# Shaping an antibody Fv against a PIN domain-containing protein

The target was a PIN domain-containing protein from Alphaproteobacteria: MTPLLDTHVLVFLANHNAGRLPAPMLDAIDSAVQSPRVSVASLWEIALKVRAGKLAIDIPPPALPIYCRDMGFVTLPIASEHVLTELDLLPPTRDPFDRLLLAQAQVEGLRLMTLDRALVDHPLAWRAEA

The starting Fv, with VH and VL each numbered sequentially, was: VH: QVQLQESGPGLVKPSETLSLTCTVSGFLHDFPLIHWVRQAPGKGLEWLGVILRNGSPIYNTPFTSRLTISVDTSKNQFSLKLSSVTAADTAVYYCARLSTERGNHWGQGTLVTVSS VL: EIVLTQSPDFQSVTPKEKVTITCRASQSVKSYLHWYQQKPDQSPKLLIKHASKLASGIPSRFSGSGSGTDFTLTINSLEAEDAATYYCQQGYSNLRTFGQGTKLEIK

In silico complex, binder last:
């Protein structure tokens, strides 16, 4: 399954903190048959948090799309279906960014690559092989 | 067709810096992890570290103070520098892509001898 | 650091025999255990990925099994060209490690 990167995964990569990602996750990004996706929702979340002073990122937010392309990622736009689709299984959090990312994963047939303990067990979450 | 090739001096004096280049061809705009592995004569394989295309390295613990791995994305070149070398650093040095789905590819290796 | 211990260190083998090499991890690596073959003066070559999956172009006489901490590489009918050193390698930890190697020689 093609990964959809959660926002914090992109932030770790952008801030040169790849060592904070588990080796199976890095290997899956490197081995993905179709290029990993980065949602416009994650870019928006980053922009909001940087503006609010709640996130430091080494890449200015307007440069994030170019950074993603240079890393071999595909930016995933937000379509009407993504925002209108009801999730088959709700996550335990109310975070609208998490819910939108899961909806995009459901609609597009992706798996959300995340380190969030609330999401790692979700059926749409990417999982390391057993 | 993916190819990796190590290059650099085959002889380095003790206390100096070993410097190698890995030139990669056959994949561009991918998200490559490039690993460095060495093998002392008659010994086993030793993992040194890995770097992402964005320049983010992960080093094996014994090498964190002496090892620098870097990338020049404009040339698809990855570099290894190991400072303060001793005879124990004599080895064949490999660069490799260890992807299971996008290819497992090794360079031919280059012998570096540390000797006066 | 995850230590991989191979057994045996060395084995002298007769062609057509079944050969078994083991790799034990100091902690679970799940299925992220790979096997490499290295012939003299050559780069390592991937044989088995993810414990049991045959790599592209590798003969079916090679197989792998195991999960967690205990893994096995099997050569079901040894050919003379299989004389080499075999390494297990784990990709579960951010610090990848190799086993110490198992050398197979033809009797």
């Amino acid at each position: 399954m093609t990964p959809l990167l959660d926002t914090h995964v992109l932030v770790f990569l952008a801030n040169h903190n790849a060592g904070r990602l588990p080796a199976p996750m890095l290997d899956a990004i490197d081995s993905a048959v179709q290029s990993p996706r980065v949602s416009v929702a994650s870019l928006w979340e980053i922009a909001l948090k940087v503006r609010a002073g709640k996130l430091a990122i080494d890449i200015p937010p307007p440069a994030l799309p170019i950074y993603c392309r240079d890393m071999g990622f595909v930016t995933l736009p937000i379509a009407s279906e993504h925002v209108l689709t009801e999730l088959d299984l709700l996550p335990p959090t109310r975070d609208p960014f998490d819910r939108l990312l899961l909806a995009q994963a459901q609609v597009e047939g992706l798996r959300l690559m995340t380190l969030d303990r609330a999401l790692v067990d979700h059926p749409l979450a990417w999982r390391a092989e057993a | 067709q993916v190819q990796l090739q190590e290059s650099g001096p085959g002889l380095v004096k003790p206390s100096e810096t070993l410097s190698l280049t890995c030139t990669v061809s056959g994949f561009l705009h991918d998200f490559p992890l490039i690993h460095w592995v060495r093998q002392a004569p008659g010994k086993g394989l030793e993992w040194l570290g890995v770097i992402l295309r964005n320049g983010s390295p992960i080093y094996n613990t014994p090498f964190t103070s002496r090892l620098t791995i870097s990338v020049d994305t404009s040339k698809n070149q990855f570099s290894l520098k190991l400072s303060s070398v001793t005879a124990a650093d004599t080895a064949v040095y490999y660069c490799a892509r260890l992807s299971t789905e996008r290819g497992n590819h090794w360079g031919q290796g280059t012998l570096v001898t540390v000797s006066s | 650091e995850i230590v991989l211990t191979q057994s045996p260190d060395f084995q002298s083998v007769t062609p057509k025999e079944k050969v078994t090499i083991t790799c034990r991890a100091s902690q679970s690596v799940k299925s992220y255990l790979h096997w490499y073959q290295q012939k003299p003066d050559q780069s390592p070559k991937l044989l088995i990925k993810h414990a049991s999956k045959l790599a592209s172009g590798i003969p079916s006489r090679f197989s792998g099994s195991g999960s967690g901490t205990d893994f096995t590489l099997t050569i079901n009918s040894l050919e003379a060209e299989d004389a080499a050193t075999y390494y297990c390698q784990q990709g579960y930890s951010n610090l990848r490690t190799f086993g110490q190697g198992t050398k197979l020689e033809i009797k």

Every structure and effect on binding below came from a model's assessment of the interface, and none was measured.

## The VH CDR1 and CDR2 loops

The first step, VH F31L/L52K, made the Fv a far poorer predicted binder than the starting design, our initial incumbent. VH F31 had rested against target I29, M71 and F73, and VH L52 against target A18. The variant could not be placed reliably, leaving no new contacts to show which substitution mattered.

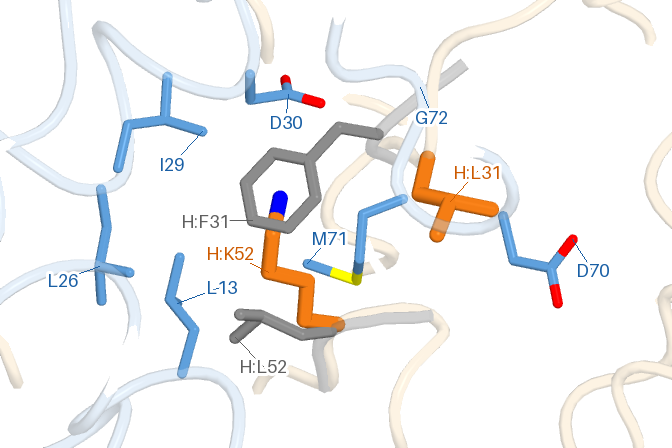
VH F31L/L52K near target I29, D30 and M71, with old side chains in gray, new ones in orange and target residues in blue. Dashes in these pictures mark polar contacts in a single prediction; the text goes by what most predictions agree on, which may be fewer bonds.

Carrying VH S56W and VL S31R, the Fv formed a weaker modelled interaction than the incumbent. The tryptophan, like the serine, touched target H16, and it hydrogen-bonded to that residue's backbone. The arginine leaned on target A130, previously only grazed. These contacts did not explain the decline.

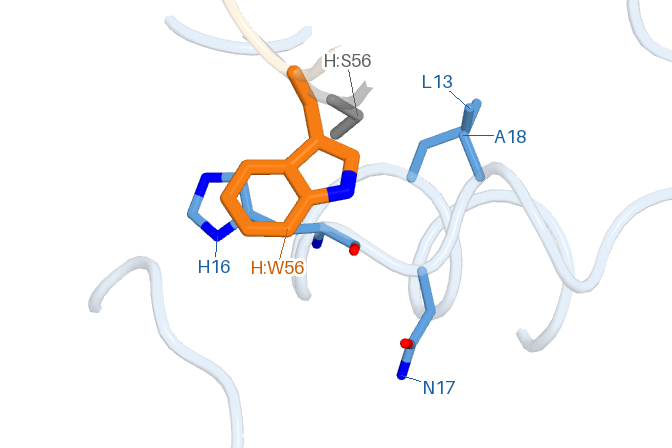
VH S56W beside target H16, N17 and A18.

The predicted effect of VH L52W/S56D on affinity was beneficial, and this became the incumbent. The tryptophan exchanged leucine's contact with target A18 for the hydrophobic L13, L26, I29 and F73. The aspartate stayed against target H16 and hydrogen-bonded to the backbone of N17 and A18, a natural role for a carboxylate. Either substitution could have driven the gain.

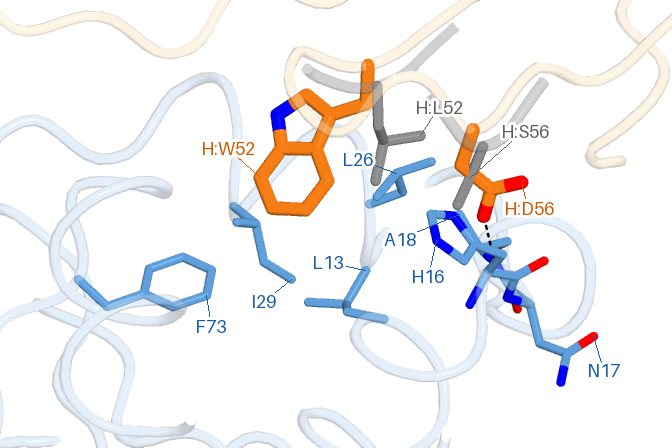
VH L52W/S56D with target L13, H16, N17, A18, L26, I29 and F73.

VH P32Y made the Fv a better predicted binder and was carried forward. Both proline and tyrosine only brushed target D30, but neighboring VH F31 gained contacts with target I29 and D30 and a backbone hydrogen bond to M71. Removing proline's rigid ring may have let the loop settle more favorably.

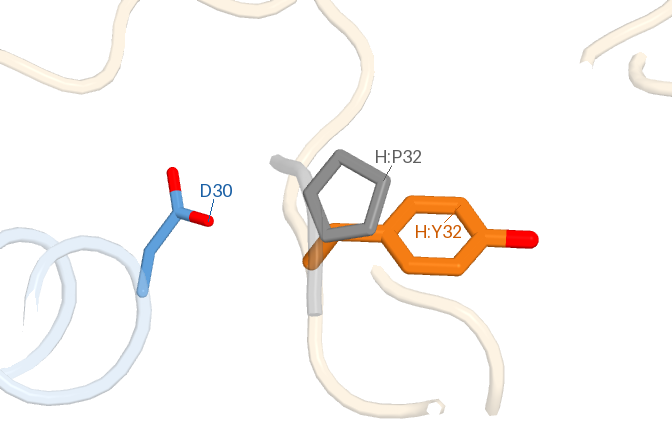
VH P32Y near target D30.

## VL CDR3 and the VH loops

With VH I58T and VL R96K, the computed interaction was weaker than the incumbent's. The smaller threonine hardly reached target G19, where isoleucine had rested, while lysine preserved arginine's salt bridge to target D27. Reduced packing or altered salt-bridge geometry could have been responsible.

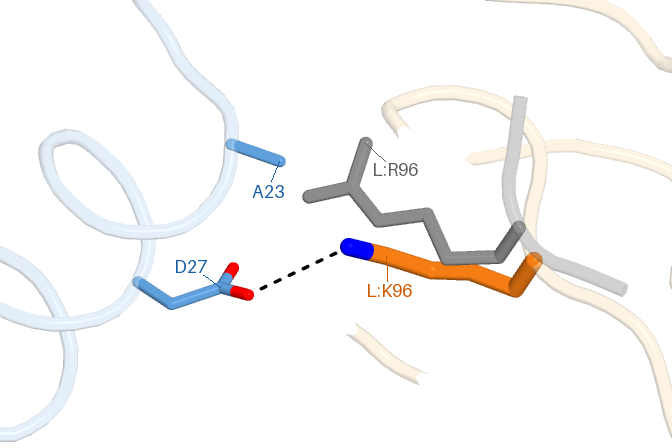
VL R96K with target A23 and D27.

The expected effect of VH D30L/D56T on affinity was detrimental. The leucine retained contact with target M71 and added packing and a backbone hydrogen bond with D70. The threonine bonded to the backbone of target H16 in place of N17 and A18, an exchange that may have outweighed those additions.

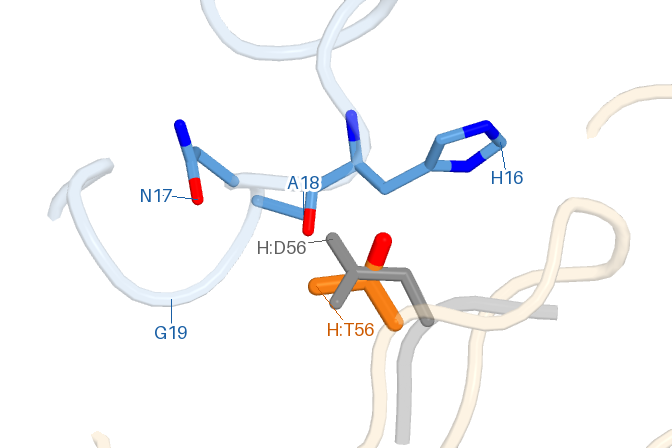
VH D56T alongside target H16 through G19.

VH W52L/N54L yielded a better predicted binder and became the incumbent. VH W52, by then lying against target L13, A18 and M71, reverted to a leucine touching only A18. VH position 54 gave up its contacts with target H16 and settled against D70 and M71. Leucine beside methionine was a plausible hydrophobic gain, although neither substitution was tested alone.

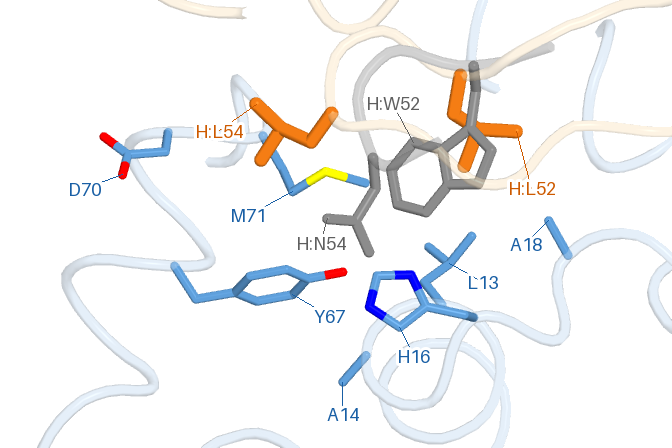
VH W52L/N54L among target L13, H16, A18, D70 and M71.

Carrying VH D56G/E101F, the Fv had a much weaker modelled interaction than the incumbent. Glycine, lacking a side chain, lost the bonds to target N17 and A18. Phenylalanine touched target S31 as glutamate had, but nearby VH S99 and VH T100 lost hydrogen bonds to target D30 and S31, respectively. The damage may have come from both loops.

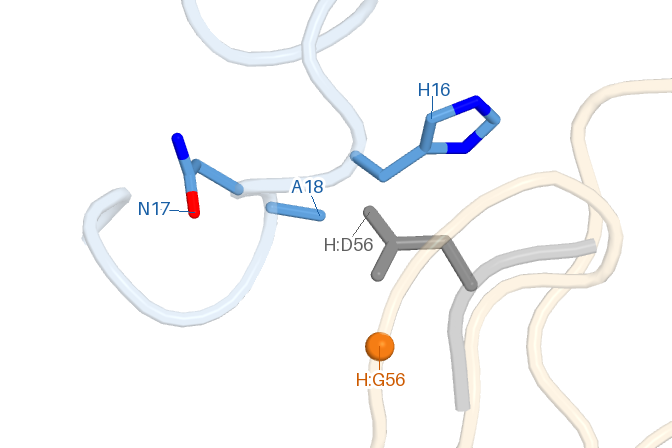
VH D56G near target H16, N17 and A18.

VH F31Y/I58F was predicted to reduce affinity. VH F31 had nestled among target I29, D30, M71 and F73, whereas tyrosine found no consistent contact, perhaps because its hydroxyl suited that largely nonpolar patch poorly. VH F58 kept the contact with target G19 and added L26, but the pair was dropped.

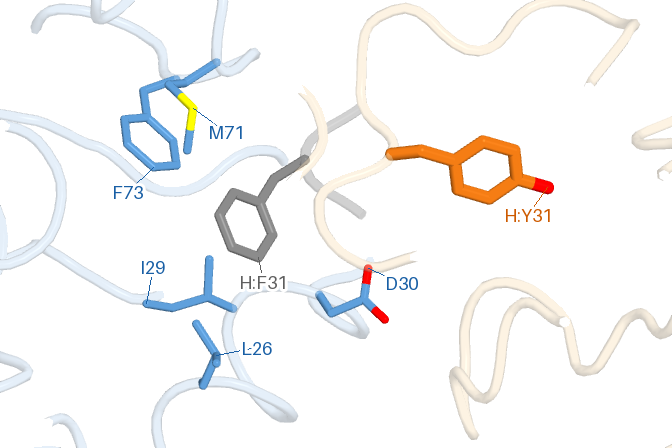
VH F31Y with target I29, D30, M71 and F73.

## The CDR1 loops and VH CDR3

Relative to the incumbent, VH E101L with VL Y32M gave a far poorer predicted binder. Leucine maintained the contact with target S31. Methionine still lay against target P24 and A128 but lacked tyrosine's hydrogen bond to the E129 backbone. That loss was a plausible cause, though removing the glutamate's charge could also have mattered.

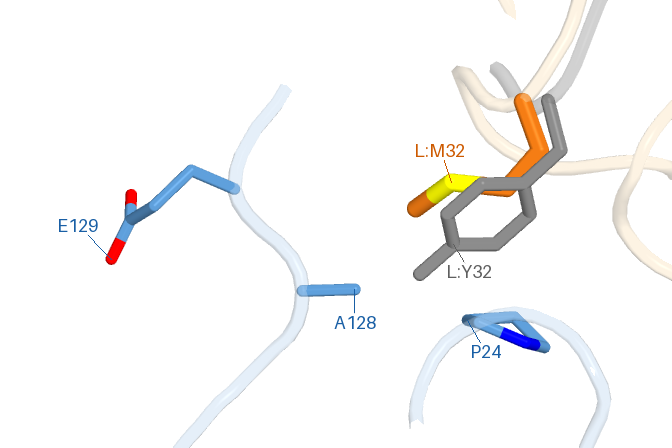
VL Y32M beside target P24, A128 and E129.

With VH F31P alone, the computed interaction was weaker. Proline merely grazed target D30, abandoning the phenyl ring's contacts with I29, M71 and F73. VH Y32 picked up contacts with target I29 and D30, apparently too little to compensate.

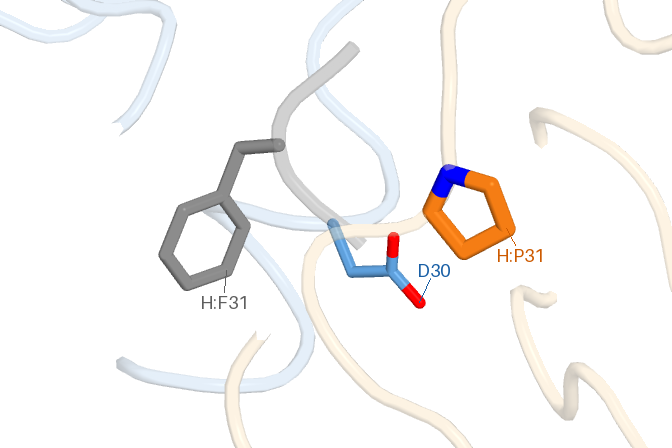
VH F31P near target D30, with the old binder overlaid on the new pose.

The expected effect of VH R102Y on affinity was unfavorable. Tyrosine reproduced arginine's packing against target S31 and A32 and its bonds to the A32 and V33 backbone, so the direct contacts offered no explanation. VH S99, however, lost its bond to the target D30 backbone, suggesting a disturbance of the loop.

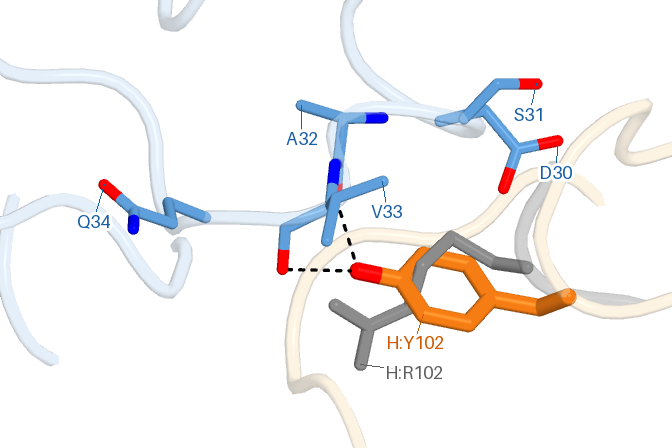
VH R102Y along target D30 through Q34.

## VH CDR2 and the VL loops

VH D56L with VL Y32I made the Fv a much poorer predicted binder. Leucine lost aspartate's bonds to target N17 and A18 and scarcely met H16, while VH L52 and VH L54 also shed contacts. Isoleucine kept the packing against target P24 and A128 but not the bond to E129. Both sites seemed to need more than a nonpolar side chain could offer.

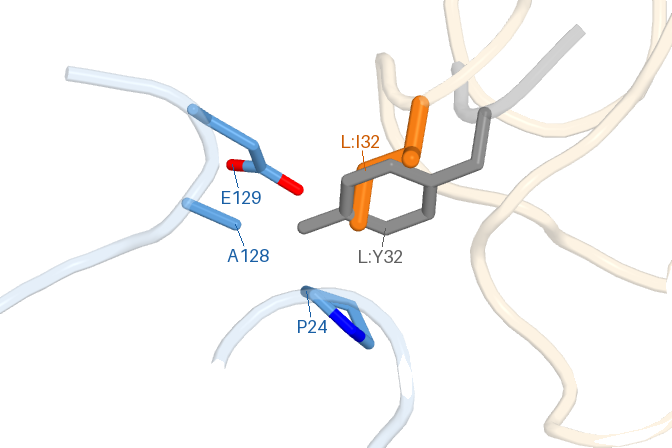
VL Y32I with target P24, A128 and E129.

Carrying VH D56S and VL N94H, the Fv formed a far weaker modelled interaction than the incumbent. Serine bonded to the backbone of target H16 and A18 instead of N17 and A18. VL N94 had bonded to the backbone of target G19, L21 and A23; histidine kept the first two and touched P22, but lost A23.

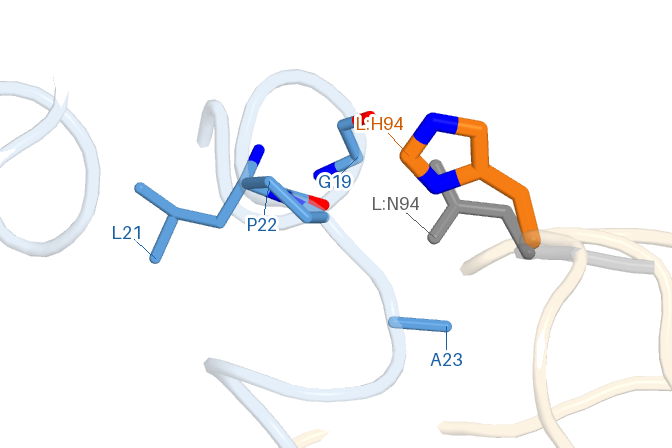
VL N94H near target G19, L21, P22 and A23.

The predicted effect of VH D56S alone was detrimental. Serine again bonded to target H16 and A18 while missing N17, suggesting that aspartate's bonding pattern or charge mattered. The decline was smaller than in the previous step, implying that VL N94H had carried a cost of its own.

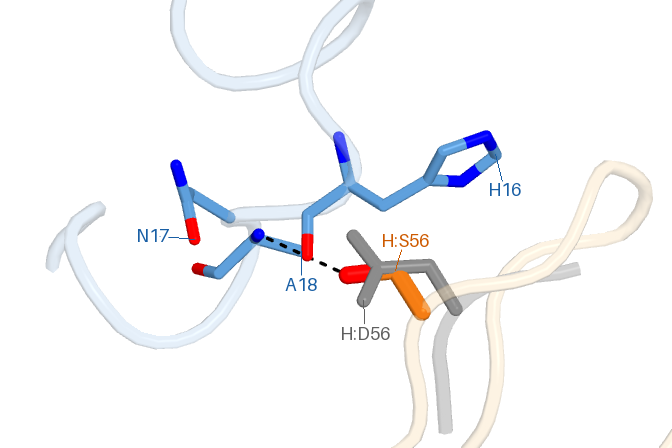
VH D56S beside target H16, N17 and A18.

## The whole interface

The best design was the incumbent established by VH W52L/N54L. It differed from the start by VH P32Y/N54L/S56D and was predicted to bind far better, with a confidently modelled interface.

Its sequences were: VH: QVQLQESGPGLVKPSETLSLTCTVSGFLHDFYLIHWVRQAPGKGLEWLGVILRLGDPIYNTPFTSRLTISVDTSKNQFSLKLSSVTAADTAVYYCARLSTERGNHWGQGTLVTVSS VL: EIVLTQSPDFQSVTPKEKVTITCRASQSVKSYLHWYQQKPDQSPKLLIKHASKLASGIPSRFSGSGSGTDFTLTINSLEAEDAATYYCQQGYSNLRTFGQGTKLEIK

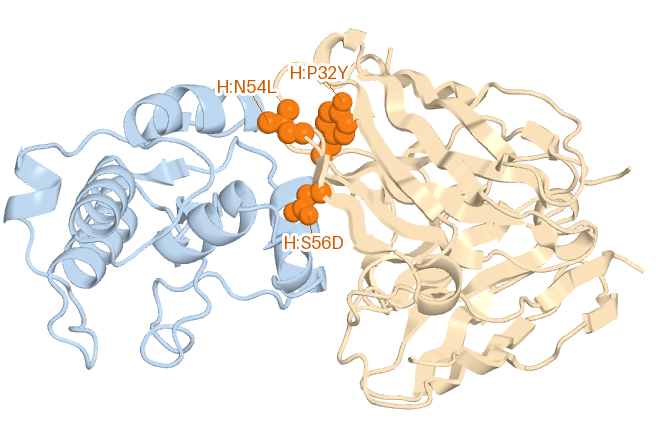
The final complex, with the target in pale blue, the Fv in pale orange and the VH P32Y/N54L/S56D side chains as orange spheres.

The predictions favored nonpolar side chains around target M71: phenylalanine at VH 31, which also reached target I29 and F73, and, on less direct evidence, leucine at VH 54. Tyrosine was preferred to proline at VH 32, probably through its effect on the loop.

Elsewhere, they favored hydrogen bonds to the target's backbone. The clearest case was aspartate at VH 56, facing target N17 and A18. Paired substitutions also supported asparagine at VL 94 for target G19, L21 and A23, and tyrosine at VL 32 for target E129. Arginine was preferred to tyrosine at VH 102, beside target A32 and V33. The best design also retained salt bridges from VH R97 to target D30 and from VL R96 to target D27, though neither was tested in isolation.

The changes to avoid, by these predictions, were replacing VH F31 or VH D56 and, more tentatively, putting nonpolar side chains at VL 32 or VH 101. Extra contacts did not ensure better computed binding, particularly when an existing backbone hydrogen bond was lost along the way.